# Mutating a nanobody against ribonuclease P protein component 1

The target was archaeal ribonuclease P protein component 1, part of the enzyme that trims the 5′ ends of precursor tRNAs.

Target sequence, possibly a single domain: MEFNKKRLAISELIGLDVKIIESENRLNMGIKGKIIDETKNMFIIKTKETRKKIIKDQCVFEFKFNGKNIQINGKSLSVRPEERIKQR

Starting nanobody: EVQLVESGGGLVQPGGSLTLSCAASGSILVIFATAWYRQAPGKKRELVAGISILGRTSYMDSVKGRFTISRDNAKNSVYLQMNSLRAEDTAVYYCAALILRDSPDNGLKSYWGQGTLVTVSS

In silico complex, binder last:
């Protein structure tokens, strides 16, 4: 059964390139890749070699938009994608 | 700080057109997503259309082909072109956006405008 996937969550971060610039887990430092999946607490990041499961609230992430590097604290991303824009 | 201001609402006859605008101002680093919601009296607020930072769009079924969402990143603005308006489109329309402020907390937050009334009536 194909669930309602046609209602794409516009606040999803899937497809964005990302780099981990700070992490409580030092093994995650410098990981970069493309976000391919997302839950409330985790990203799945595709690197050149493998998929990495990354706990959002342990990290600061760097995104590149319009030629600018933008740093985002992962704690603020620890919300389900479909709920993210609704929060006040 | 950060404000969203809607404009473009009004009274229009069935079959007419309106363009809603939403301008974001304040200490903004990035707008990740913007959406238009609407709420008619006595009804739940519903998502009408949205646009992501990657440009992916989404529309509720009843407005597909009639409404078009777009954004102008240089102006921090988002637009909703509404064509072939029907009485059922009558509602207060709200702009909402997921925004990263230029502030020390580096957190994404959602912001909402005050709403603009669209009335479709003979």
């Amino acid at each position: 059964m194909e669930f309602n996937k046609k209602r794409l969550a516009i606040s999803e971060l899937i497809g964005l390139d990302v780099k981990i610039i700070e992490s409580e887990n030092r093994l995650n430092m410098g990981i970069k890749g493309k976000i391919i999946d997302e839950t409330k607490n985790m990203f799945i990041i595709k690197t050149k070699e493998t998929r990495k499961k990354i706990i959002k609230d342990q990290c600061v992430f760097e995104f590149k938009f319009n030629g600018k590097n933008i740093q985002i604290n992962g704690k603020s991303l620890s919300v389900r994608p479909e709920e993210r824009i609704k929060q006040r | 700080e950060v404000q969203l201001v809607e404009s473009g609402g009004g009274l229009v006859q069935p079959g007419g057109s309106l363009t809603l605008s939403c301008a974001a101002s304040g200490s903004i680093l990035v707008i990740f997503a913007t959406a238009w919601y609407r709420q008619a009296p006595g009804k739940k607020r519903e998502l009408v259309a949205g646009i992501s930072i990657l440009g992916r769009t989404s529309y509720m079924d009843s407005v597909k082909g009639r409404f078009t969402i777009s954004r102008d990143n240089a102006k921090n603005s988002v637009y909703l072109q509404m064509n072939s308006l029907r009485a059922e489109d009558t509602a207060v329309y709200y702009c909402a956006a997921l925004i990263l402020r230029d502030s020390p907390d580096n957190g994404l937050k959602s912001y909402w405008g005050q709403g603009t009334l669209v009335t479709v009536s003979s």

Residues are numbered sequentially along each chain, without an antibody numbering scheme. The site on the target combined helix residues such as Ile10, Ser11 and Ser76, the hydrophobic strand residues Leu16, Phe65 and Ile72, and the C-terminal stretch from Arg84 to Arg88. The starting nanobody met it with all three binding loops (CDR1, CDR2 and CDR3) and its framework residue Trp112.

Nothing here was measured: the structures and effects on binding are a prediction model's guesses, though presumably sensible ones. Each variant was made from the incumbent, the best design up to that point, and compared with it.

## 1. Asn106 to Leu and Leu108 to Lys

In CDR3, Asn106 grazed the target's Gln71, Ile72, Asn73 and Ser76, while Leu108 lay against target Leu77 and hydrogen-bonded through its backbone to Ser76. The variant ranked far lower. It could not be placed reliably on the target. Lysine may have suited this lysine- and arginine-rich site poorly, but either mutation could have been responsible.

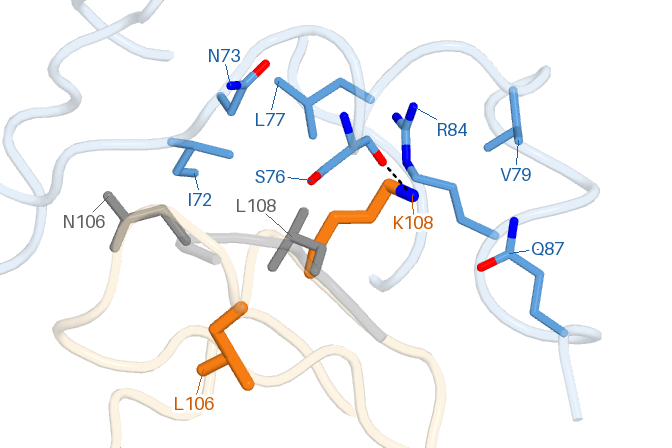
Asn106 to Leu and Leu108 to Lys, with old side chains gray, new ones orange, and target residues including Asn73, Ser76 and Leu77 blue. The close-ups each come from a single predicted structure, whose polar contacts are dashed; the text counts only contacts that most of the models share.

## 2. Ala35 to Tyr and Leu108 to His

Ala35 in CDR1 lightly touched target Ile10 and Ile85, and Leu108 met target Ser76 and Leu77. The predicted effect was negative, and the binding geometry became uncertain. Tyrosine may have been too bulky, or histidine too polar to replace leucine.

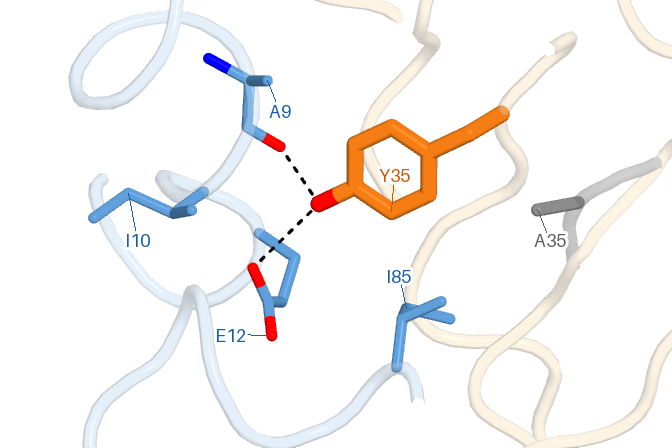
Ala35 to Tyr, with target Ala9, Ile10, Glu12 and Ile85.

## 3. Phe32 to Ile

The ring of Phe32 in CDR1 sat among target Leu13, Phe65 and Ile72. The ranking was essentially unchanged, and the incumbent stayed. Of those partners, Ile32 kept only Phe65. Elsewhere, binder Tyr37 and Arg56 gained packing against target Lys86 and Ile14 respectively, while Leu108 lost its hydrogen bond. A smaller hydrophobic residue seemed tolerable, perhaps because gains offset losses.

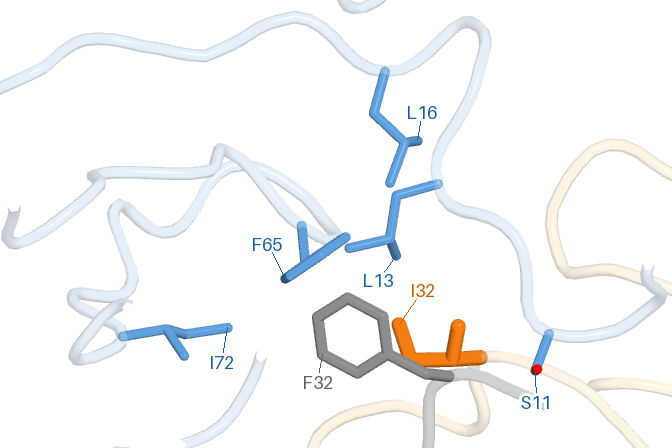
Phe32 to Ile, with target Leu13, Leu16, Phe65 and Ile72.

## 4. Phe32 to Ile and Leu108 to His

Phe32 contacted target Leu13, Phe65 and Ile72, and Leu108 contacted target Ser76 and Leu77. This pair ranked lower and gave no dependable complex. Since Ile32 alone had been neutral, His108 was the likely cause, at least in this combination, possibly because its polar ring fitted poorly beside the target's Leu77.

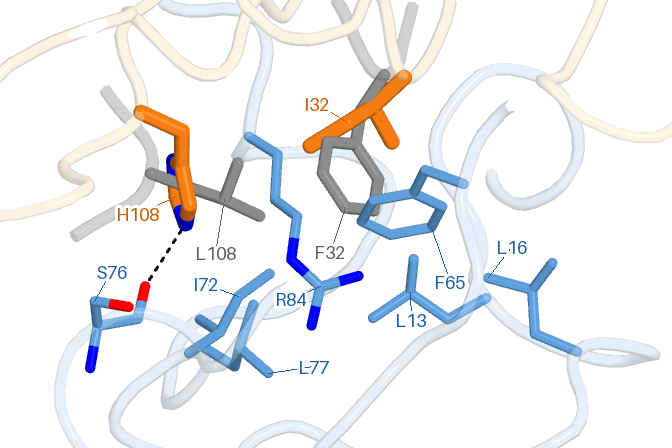
Phe32 to Ile and Leu108 to His, with target Leu13, Phe65, Ile72, Ser76 and Leu77.

## 5. Leu108 to Phe and Ser110 to Ile

Leu108 rested on target Leu77. Further along CDR3, Ser110 touched target Ile85 and hydrogen-bonded to the backbones of Ile85 and Gln87. Together the mutations had a negative predicted effect, leaving the nanobody's position unresolved. Isoleucine lacks serine's hydrogen-bonding hydroxyl, a plausible cost, although crowding by Phe108 was also possible.

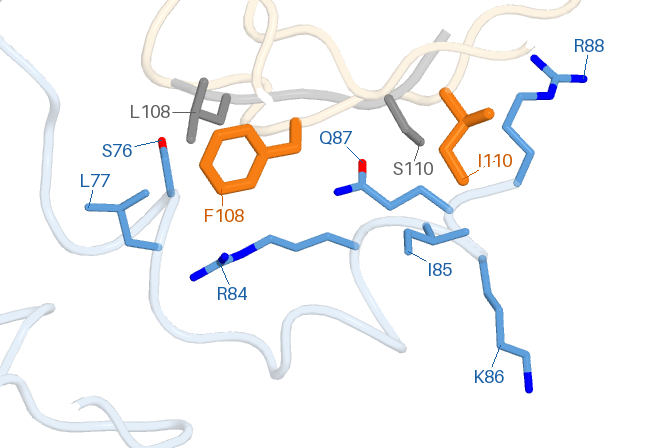
Leu108 to Phe and Ser110 to Ile, with target Ser76, Leu77 and Arg84 through Arg88.

## 6. Ala33 to Glu and Gly107 to Asp

Ala33 in CDR1 sat against target Ser11, and Gly107 in CDR3 only brushed target Ser76. The variant ranked below the incumbent, with no trustworthy contacts to inspect. Acidic residues can complement a basic target, but these may have had to shed water without reaching a positive partner.

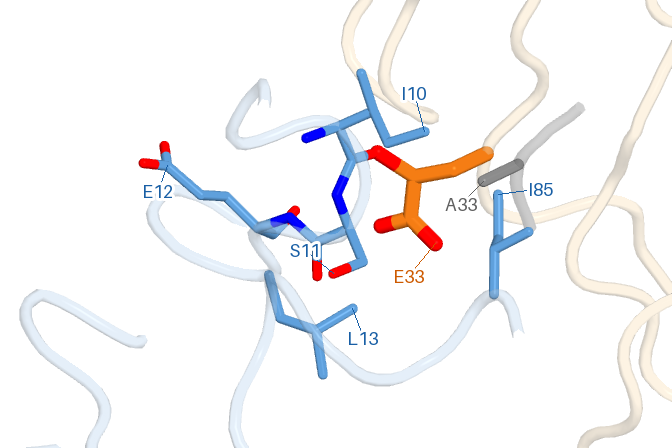
Ala33 to Glu, with target Ile10 through Leu13 and Ile85.

## 7. Phe32 to Tyr

This mutation added a hydroxyl to the ring that touched target Leu13, Phe65 and Ile72. The predicted effect was strongly negative. No convincing arrangement of the two proteins emerged. Given that isoleucine had been tolerated, the likely problem was a polar group at the ring's tip, pointing into hydrophobic surroundings.

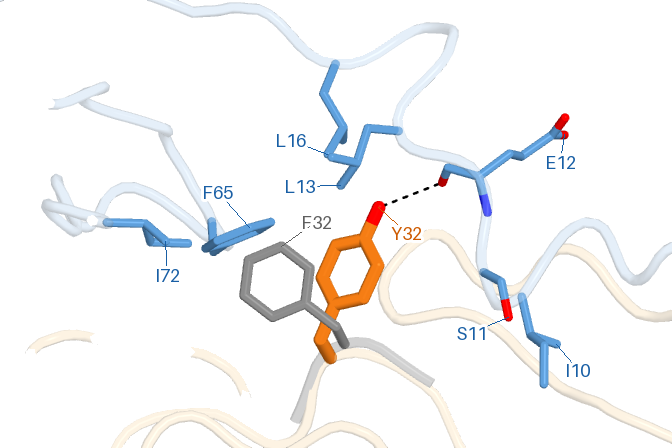
Phe32 to Tyr, with target Leu13, Leu16, Phe65 and Ile72.

## 8. Ala96 to His and Ser110 to His

Both CDR3 residues touched target Ile85, and Ser110 also hydrogen-bonded to the target's backbone there. With two histidines, the design ranked lower and its placement was doubtful. Rings in place of small side chains may have crowded the target's tail, though their separate effects were unknown.

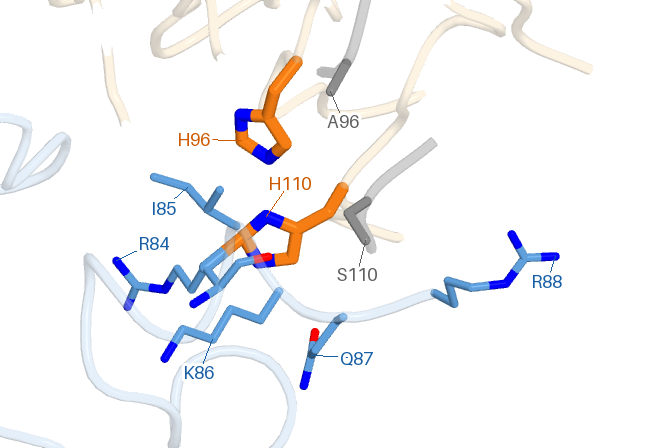
Ala96 to His and Ser110 to His, with target Arg84 through Arg88.

## 9. Thr34 to Lys

Thr34 in CDR1 made only marginal contact with target Ile85. The variant fell far lower in the ranking and yielded no reliable binding mode. So faint a contact did not explain the drop. This position usually faces into the nanobody's core, so lysine may have disturbed the loop's support.

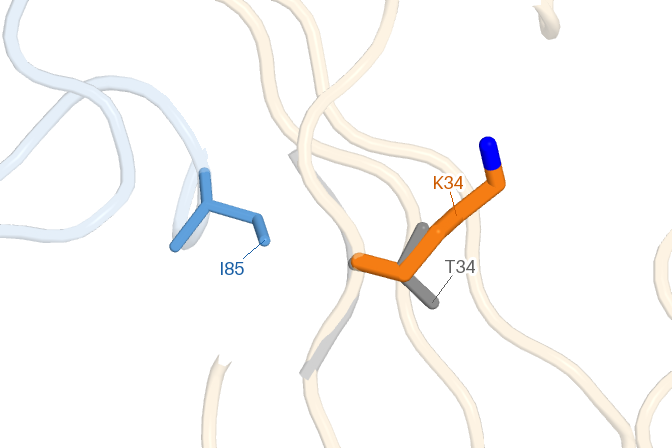
Thr34 to Lys, laid onto the incumbent's pose beside target Ile85.

## 10. Val30 to Phe and Asp102 to Asn

Val30 in CDR1 touched target Phe65, whereas Asp102 in CDR3 had no consistent partner. The predicted effect was positive, and this variant became the incumbent.

Phe30 kept the contact with target Phe65 and also reached Ile70, while Asn102 remained unengaged. Binder Leu98 gained target Ser11, and binder Asn106 settled against Gln71 and Ile72, although binder Arg56 lost its hydrogen bond to the Ile14 backbone. The larger ring plausibly covered more hydrophobic surface, but removing the charge at 102 could also have contributed.

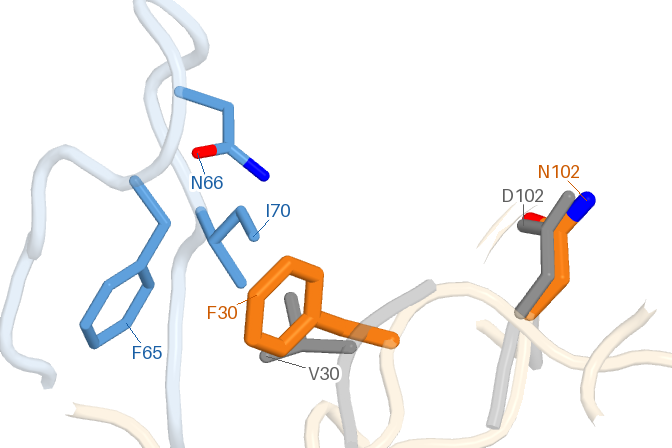
Val30 to Phe and Asp102 to Asn, with target Phe65, Asn66 and Ile70.

## 11. Leu98 to Asp

In the new incumbent, Leu98 of CDR3 lay against target Ser11, Arg84 and Ile85. Aspartate had a large negative predicted effect, and the complex was too uncertain to interpret. A nearby arginine does not guarantee a salt bridge: the short, charged side chain probably gave up nonpolar packing and was costly to bury.

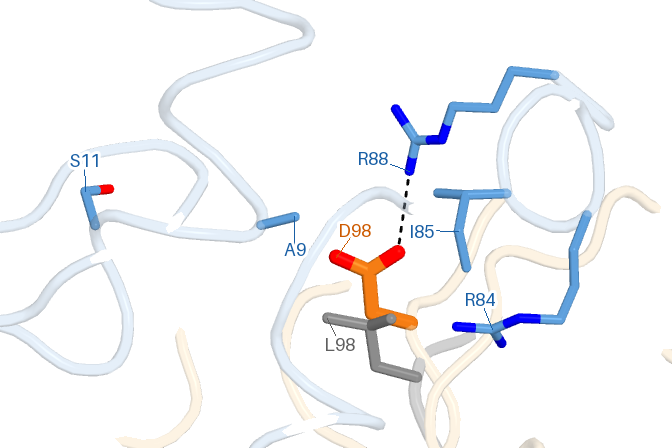
Leu98 to Asp, with target Ser11, Arg84, Ile85 and Arg88.

## 12. Phe32 to Tyr

This mutation recurred with Phe30 and Asn102 in place, where Phe32 touched target Phe65 and Ile72. The variant ranked far lower. Tyr32 contacted target Ser11, Leu13 and Phe65 and hydrogen-bonded to the Glu12 backbone, but no longer met Ile72. Binder Leu98 and Leu108 also lost target Ser11 and Leu77 respectively. Satisfying the hydroxyl may have cost more in packing than the new bond returned.

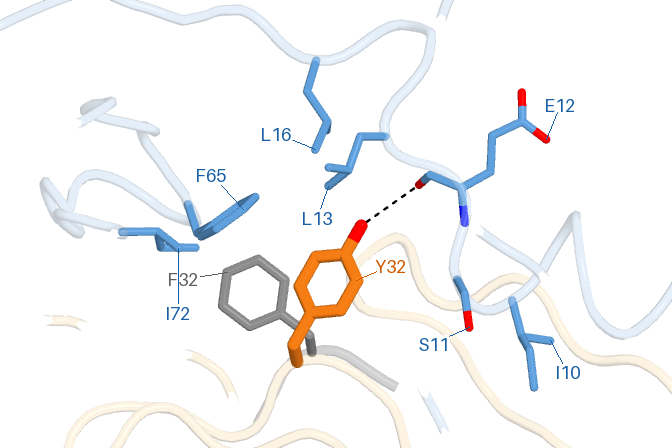
Phe32 to Tyr, with target Ser11, Glu12, Leu13, Phe65 and Ile72.

## 13. Gly50 to Ile and Ile53 to Leu

In CDR2, Gly50 was just within reach of target Ile10, and Ile53 leaned on target Phe65. The predicted effect was negative.

Ile50 met target Ile85, Leu53 met Leu16 and Phe65, and the nanobody shifted. Its Phe30 and Ala33 gained target Lys68 and Glu12 respectively, but its Phe32 traded Phe65 and Ile72 for Leu16, and its Ser52 left Ile10. Added bulk at 50 may have driven the shift, though neither mutation was tested alone.

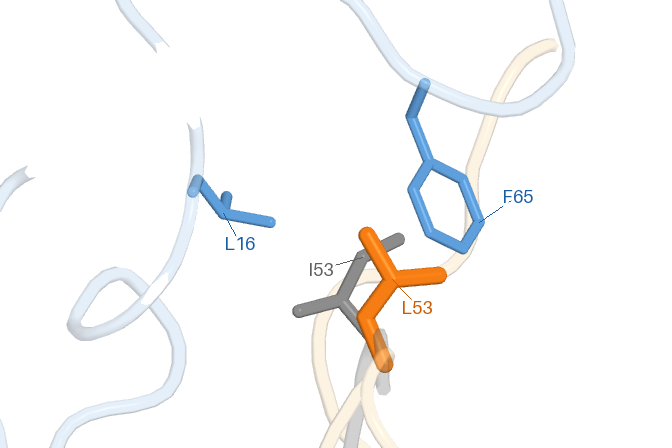
Ile53 to Leu, with target Leu16 and Phe65.

## 14. Leu29 to Arg and Ile53 to Val

Leu29 in CDR1 made no lasting contact with the target, while Ile53 touched target Phe65. This variant ranked higher, so both mutations were carried forward.

Arg29 found no steady partner, and Val53 retained Phe65. Binder Leu98, Asn106 and Leu108 lost packing against target Ser11, Asn73 and Leu77 respectively. The contacts therefore did not explain the improvement, and neither mutation could be singled out.

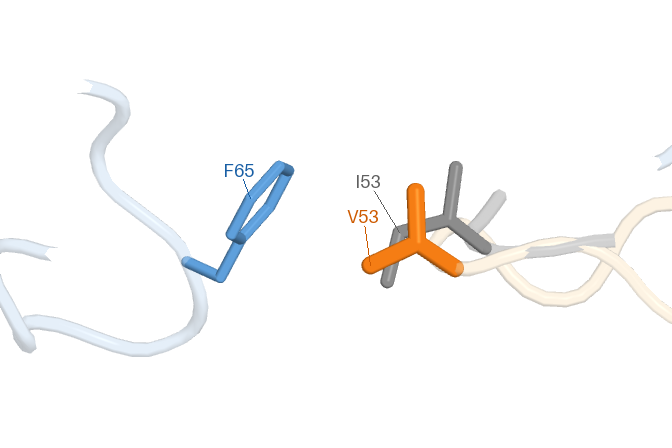
Ile53 to Val, with target Phe65.

## 15. Leu98 to Trp

Leu98 now rested against target Arg84 and Ile85. Tryptophan ranked lower. It kept Arg84 and reached target Leu77 but lost Ile85, while binder Asn106 regained target Asn73. Together with the aspartate variant, this suggested that the position depended on leucine's size and shape as well as its nonpolar character.

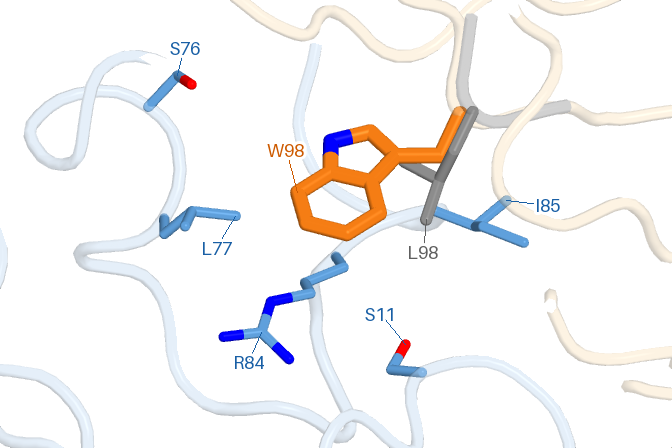
Leu98 to Trp, with target Leu77, Arg84 and Ile85.

## 16. Gly107 to Met

Lacking a side chain, Gly107 in CDR3 merely skimmed target Ser76. The predicted effect was positive, making this variant the incumbent. Met107 lay against target Asn73, Lys75 and Ser76. Its flexible, uncharged chain probably covered surface that glycine had left open, since even polar residues offer carbon atoms to pack against. Aspartate here had accompanied a lower rank, but it is shorter and charged, and came with another mutation.

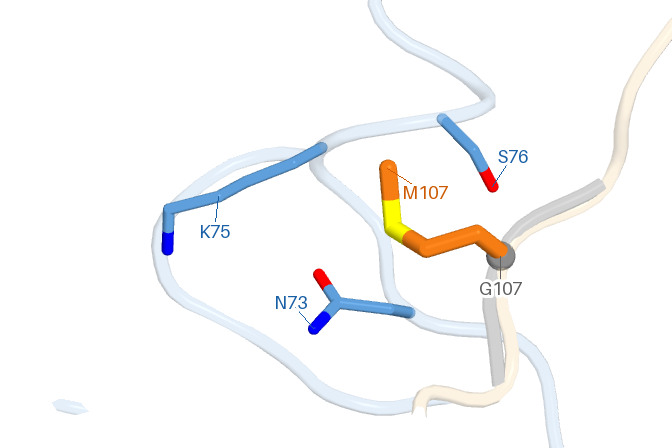
Gly107 to Met, with target Asn73, Lys75 and Ser76.

## The resulting design and the target's preferences

Variant 16 was the best design overall and ranked far higher than the start, with a confidently predicted interface. It carried Leu29 to Arg, Val30 to Phe, Ile53 to Val, Asp102 to Asn and Gly107 to Met.

Final nanobody: EVQLVESGGGLVQPGGSLTLSCAASGSIRFIFATAWYRQAPGKKRELVAGISVLGRTSYMDSVKGRFTISRDNAKNSVYLQMNSLRAEDTAVYYCAALILRNSPDNMLKSYWGQGTLVTVSS

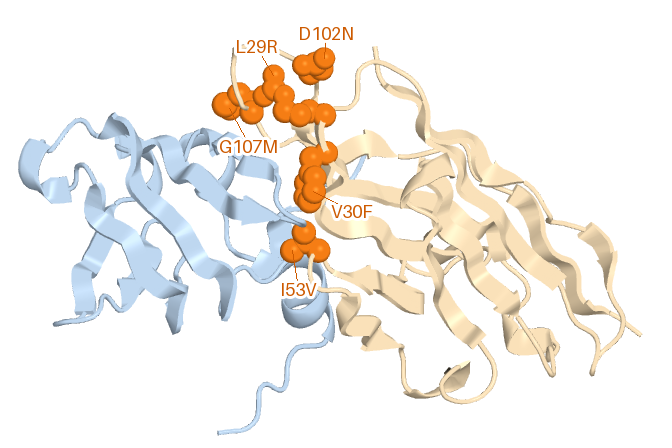
The whole final complex, with the target pale blue, the nanobody pale orange and side chains that differ from the start as orange spheres.

The predictions favored a nonpolar cluster around the target's Phe65 and Leu16, supplied by binder Phe30, Phe32, Val53 and Leu54, with isoleucine also tolerated at 32. Binder Ala33, Leu47 and Ser52 gathered around target Ile10. At the target's tail, the favored arrangement had a medium-sized hydrophobic residue at binder position 98 against Arg84 and Ile85, while binder Ser110 and Trp112 touched Ile85 and hydrogen-bonded to the Lys86 backbone. In CDR3, Asn106 and Leu108 made backbone hydrogen bonds to target Asn73 and Ser76 respectively, and a long, uncharged methionine between them improved predicted binding.

The clearest things to avoid in the binder, according to the predictions, were tyrosine at 32, lysine at 34, and aspartate or tryptophan at 98. Replacing Leu108 or Ser110, enlarging residues 35, 50 or 96, and placing acids at 33 and 107 were also disfavored, though only as parts of paired mutations. Overall, the predictions favored extending nonpolar contact where there was room, while keeping new charges and polar groups out of the hydrophobic contacts already formed.